# Editing a minibinder against a DUF3467 domain-containing protein

The starting design was an 84-residue minibinder that laid one strand alongside a strand of its target and rested a helix against the target's helical surface. The target was a DUF3467 domain-containing protein from a Verrucomicrobiae bacterium, possibly just one domain of it. Every structure and change in binding described here was computed, not measured.

Target sequence: MSKEKSAPAAAPAANPQANQKLHLKYESMTAVFADHVVLNSTNGGVILDFASSIVSDPGSGDSTLPVHTRVAMTHHGAAQLLRMLSGLFTQAQQGAQQGEQQPS

Starting binder: NFEIIVDKEKGRIEFFLEGERLLIIKYNEKGQLQLILNLKLLAKLKRMANDKGAYSKEEREAAKEFLRAVFQAIEDFFDAIMNQ

Binder L33, L35 and L37, in strand 4, and L39, in helix 1, made backbone hydrogen bonds to target S41, L39, V37 and D35, respectively. Binder Q34 and N38 added hydrogen bonds to target N40 and H36. From helix 2, binder F71, I74, F77, F78, I81 and M82 covered a surface that included target L39, H75, A79, L82 and S86.

## F77L

F77L was predicted to be binding-neutral. The phenylalanine in binder helix 2 had leaned on target L39, whereas the shorter leucine found no lasting partner. Meanwhile, binder L42, L67 and F71 picked up contacts with target F89, which may have offset the loss. The starting design remained the current lead.

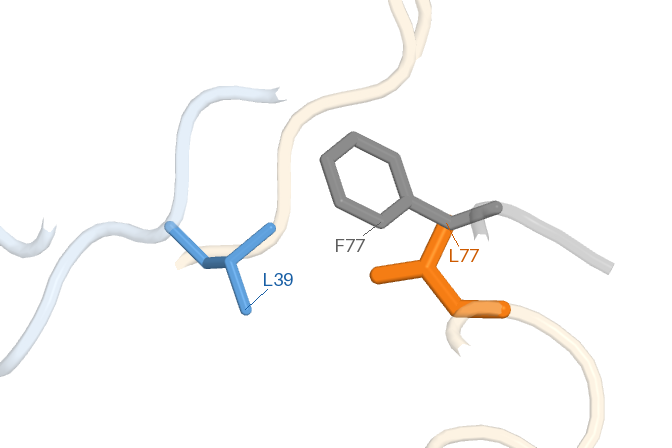
Binder F77L beside target L39, with the old side chain gray, the new one orange and the target residue blue. Throughout, dashed lines are the polar contacts of just the one model drawn; a bond that most other predictions lack is treated as absent in the text.

## K64S

With K64S, the modelled complex held together about as before. Neither the long, charged lysine nor the small serine engaged the target steadily from this helix 2 position, so there was probably little to lose. The edit was not kept.

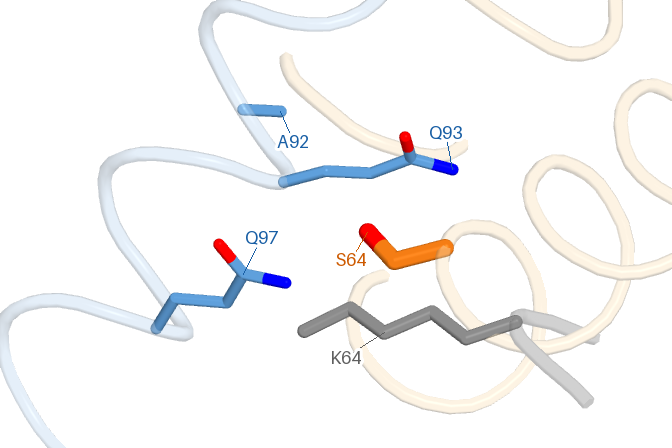
Binder K64S with target A92, Q93 and Q97.

## L33P

The predicted interface for L33P was likely better than that of the current lead. Proline kept this strand 4 position's backbone hydrogen bond to target S41 and also nestled against that serine. Nearby, binder N28 gained a hydrogen bond to target N40 and binder Q34 settled against the same residue, although binder L35 lost its packing with target L39.

Proline often disrupts strands because it has no amide hydrogen to donate, but its carbonyl can still accept a hydrogen bond. It may have fitted this spot better than leucine, though the contacts alone did not establish why. This mutant became the current lead.

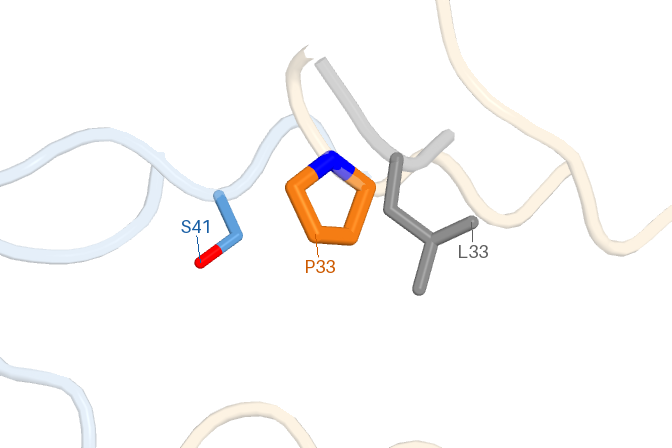
Binder L33P beside target S41.

## D79E

The model returned essentially unaltered binding for D79E. The edit lengthened an acidic side chain in binder helix 2 while keeping its charge, and neither version held a steady contact with the target. Aspartate stayed.

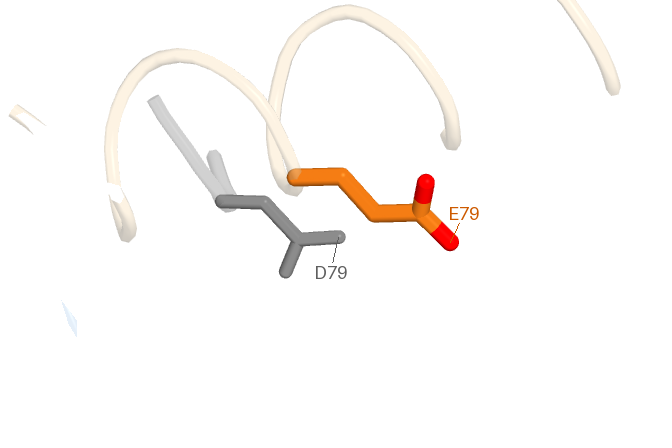
Binder D79E, with no target residue near enough to draw.

## Q32E+F71L

Q32E+F71L was neither a gain nor a loss for predicted binding. In binder strand 4, Q32 had only grazed target N40, S41 and T42, while glutamate rested against T42. In helix 2, binder F71 had spanned target S86, F89 and T90, while leucine reached only F89. Binder K40 also met target D35. These shifts may have cancelled, or each may have mattered little. Neither edit was kept.

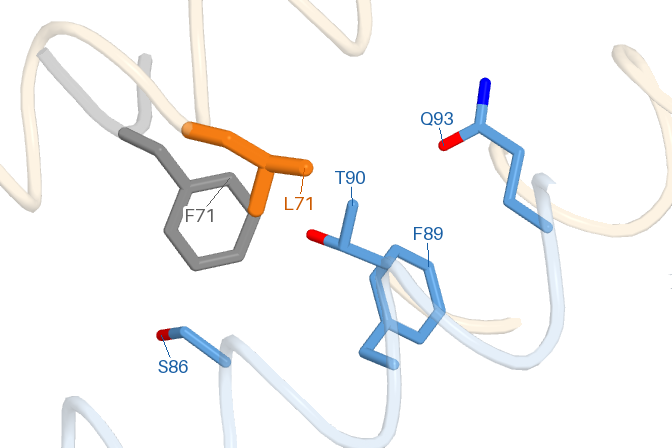
Binder F71L with target S86, F89, T90 and Q93.

## P33S+I36K

Owing to P33S+I36K, the modelled complex weakened. Serine preserved the backbone bond to target S41 but not proline's packing, and binder N28 lost its hydrogen bond to target N40. Lysine still lay against target V38, as isoleucine had. New contacts from binder K40 to target D35 and binder F71 to target L82 did not rescue the mutant.

A charged, flexible lysine is plausibly a poorer neighbour for valine than a strand-favoring isoleucine, but the two strand 4 edits were not tested separately. Both were dropped.

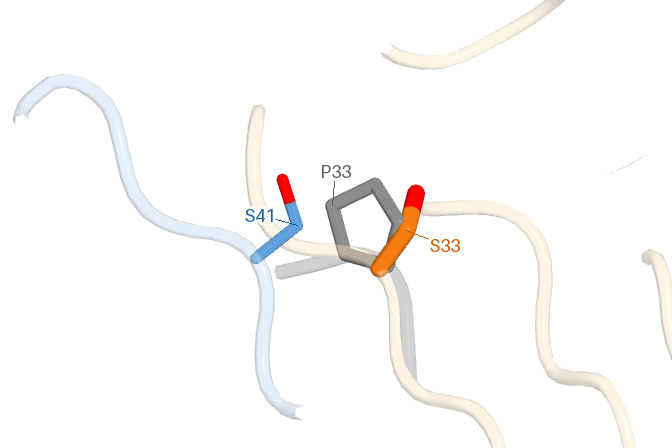
Binder P33S beside target S41.

## F71W+I81L

F71W+I81L gave a predicted interface likely worse than the current lead's. In binder helix 2, tryptophan kept target S86 and F89 and exchanged T90 for L82, while leucine touched target S41 and H75 just as isoleucine had. Binder K40 gained contact with target D35, and binder Q34 stopped packing against target N40. The larger ring or the altered branching may have shifted how the helix sat, but neither could be singled out. The pair was set aside.

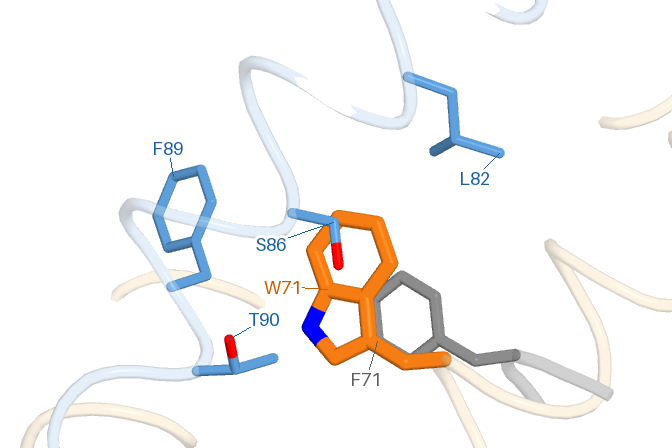
Binder F71W with target L82, S86, F89 and T90.

## A43T

For A43T, the computed binding was about unchanged. Threonine added a hydroxyl and a branch to binder helix 1, but like alanine it formed no persistent contact with the target. The current lead stayed as it was.

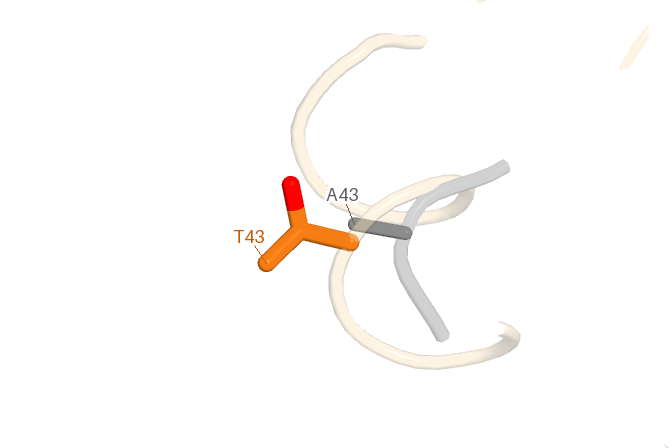
Binder A43T, with no target residue close enough to show.

## L37Q+L39P

L37Q+L39P was a large loss for predicted binding. Binder L37 had both hydrogen-bonded to and packed against target V37. Binder L39 had bonded to the backbone of target D35 and covered target D35, H36 and V37.

The mutant could not be placed on the target with confidence, so there were no new contacts to interpret. Glutamine may have been too polar beside valine, and proline may have disturbed the backbone pairing where strand 4 gives way to helix 1. Neither edit was carried forward.

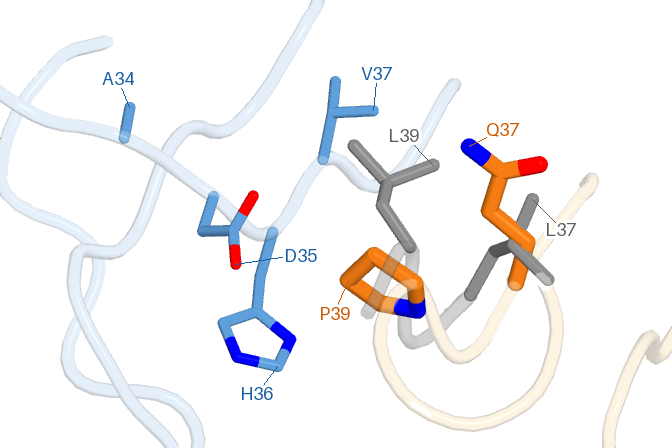
Binder L37Q+L39P with target A34, D35, H36 and V37.

## N28Y+L39M

With N28Y+L39M, the complex was predicted to weaken. Tyrosine in binder strand 3 gave up asparagine's hydrogen bond to target N40 and found no steady replacement. Methionine retained leucine's contacts and added target A34. Elsewhere, binder Q32 and K40 gained target S41 and D35, respectively, but binder Q34 lost packing with target N40 and binder F71 drew away from target S86 and T90.

The changes spread across the interface, so no single edit or lost bond could take the blame. Both edits were discarded.

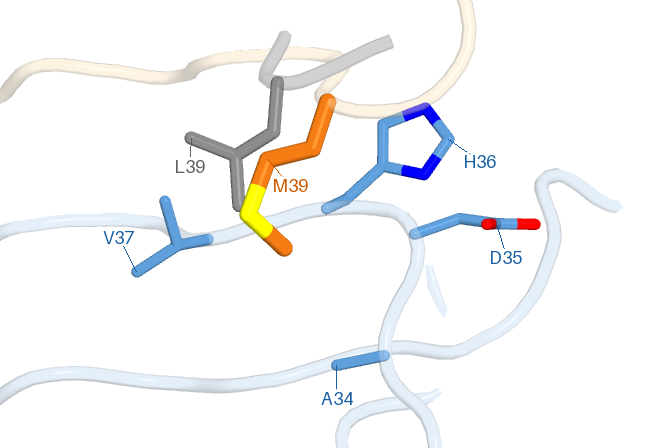
Binder L39M with target A34, D35, H36 and V37.

## R68K

The predicted interface for R68K was likely on a par with the current lead's. One positive side chain replaced another in binder helix 2, and neither had a stable target partner. Arginine was retained.

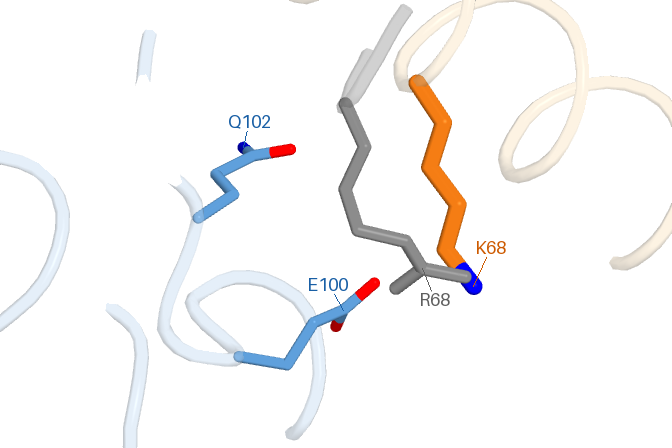
Binder R68K with target E100 and Q102.

## A43T+F78A

The model indicated improved binding for A43T+F78A. Binder position 43 again made no steady contact. In helix 2, binder F78 had pressed against target L39, A78, A79 and L82, and alanine kept only the last two. Binder I81 and M82 also lost target H75. In exchange, binder E75 hydrogen-bonded to target S86, binder F71 reached target L85, and binder K40 met target D35.

Because A43T alone had been neutral on the same lead, F78A was the likelier cause. Removing a bulky ring may have let helix 2 settle more comfortably against the target helix, a reminder that a side chain with many contacts can still be too large. This mutant became the current lead, carrying both edits along with L33P.

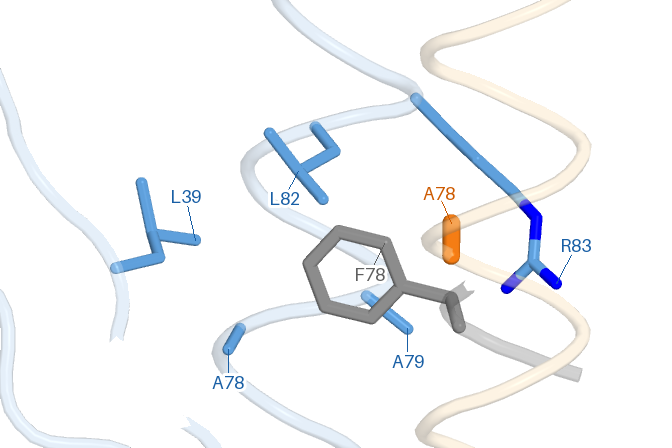
Binder F78A with target L39, A78, A79, L82 and R83.

## R68K, revisited

On the new lead, R68K was again computed to be binding-neutral. Neither arginine nor lysine at this binder position engaged the target consistently, and the edit was left out.

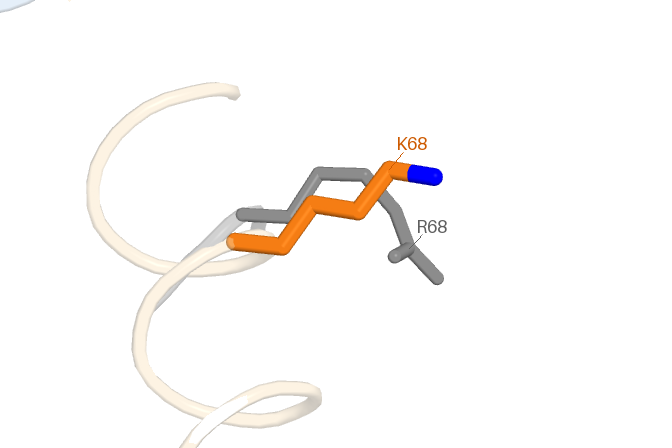
Binder R68K, with no target residue within drawing range.

## P33H

After P33H, the modelled complex stayed about as strong as before. Histidine kept the backbone bond to target S41 but lost the packing there. Binder N28 lost its hydrogen bond to target N40, and binder Q32 and Q34 lost packing with target T42 and N40, respectively.

These losses did not explain the neutral result. They suggested that, in this lead, neither proline nor those neighbouring contacts were essential. The current lead kept its proline.

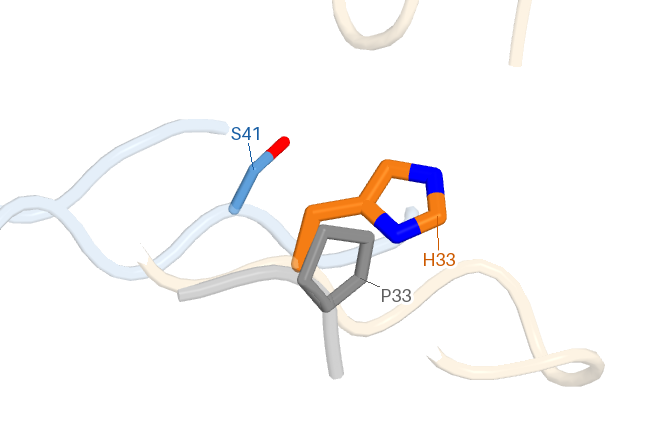
Binder P33H beside target S41.

## R68K+A80V

R68K+A80V left the predicted interface likely equal to the current lead's. Neither helix 2 position held a lasting target contact before or after. Binder A78 gained target R83, while binder Q84 lost hydrogen bonds to target S41 and H75. Such bonds at a chain's end may contribute little. Neither edit was adopted.

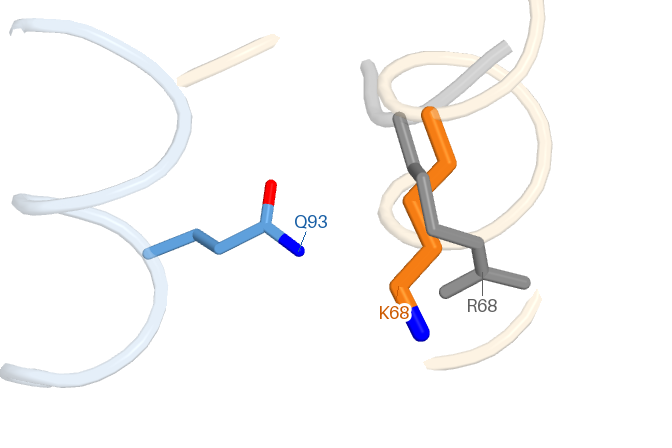
Binder R68K with target Q93.

## L39V+F71Y

For L39V+F71Y, the model showed severely impaired binding. The shorter valine in binder helix 1 kept the backbone bond to target D35 but no longer packed against target D35 or V37. Tyrosine in helix 2 retained target S86 but lost L85 and F89, and binder L42 also lost target F89. A new salt bridge between binder E75 and target R83 did not make up the difference.

Losing hydrophobic packing at two sites was a plausible cause, though the share of each edit was unknown. Both were rejected.

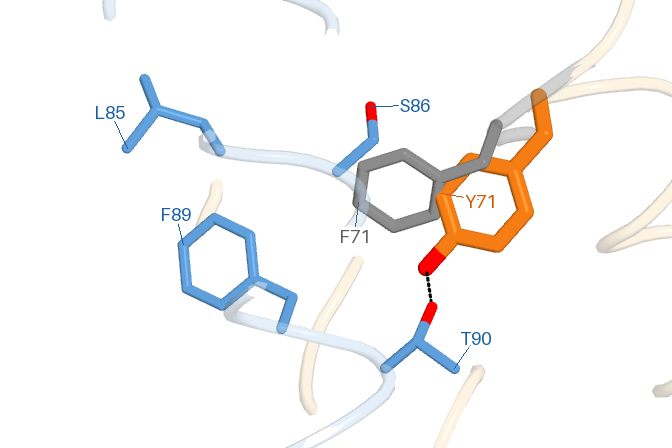
Binder F71Y with target L85, S86, F89 and T90.

## L33P+A43T+F78A

The best design overall carried L33P+A43T+F78A. It was predicted to bind far better than the starting design, and its interface was modelled with confidence.

Final binder: NFEIIVDKEKGRIEFFLEGERLLIIKYNEKGQPQLILNLKLLTKLKRMANDKGAYSKEEREAAKEFLRAVFQAIEDFADAIMNQ

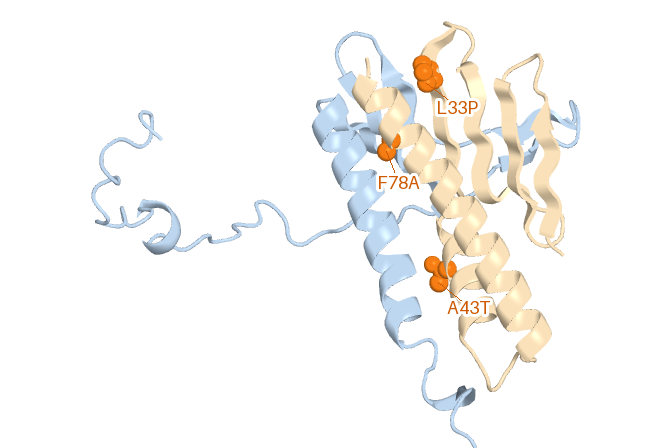
The whole final complex, with the target pale blue, the binder pale orange and the side chains changed by L33P+A43T+F78A as orange spheres.

## What this target wants from a binder

The predictions favored backbone pairing from binder positions 33, 35, 37 and 39 to the target stretch from D35 to S41. Hydrophobic binder L35, I36, L37 and L39 covered target V37, V38 and L39, while the amides of binder Q34 and N38 bonded to target N40 and H36. At binder position 33, proline outperformed leucine, and histidine later matched proline.

Along helix 2, the predictions favored a small side chain at binder position 78, facing target A79 and L82 and surrounded by hydrophobic binder I74, F77, I81 and M82. Binder F71, with L42 and K46, covered target F89, and leucine at binder position 71 was tolerated in one paired mutant. Binder E75 and D79 supplied polar partners for target S86 and R83.

The combinations to avoid were those that replaced binder L39, put tryptophan or tyrosine at binder position 71, or put polar side chains at binder positions 36 or 37, though each warning came from paired edits. The substitutions tried at binder positions 43, 64, 68 and 80, which lacked steady target contacts, showed no predicted benefit of their own.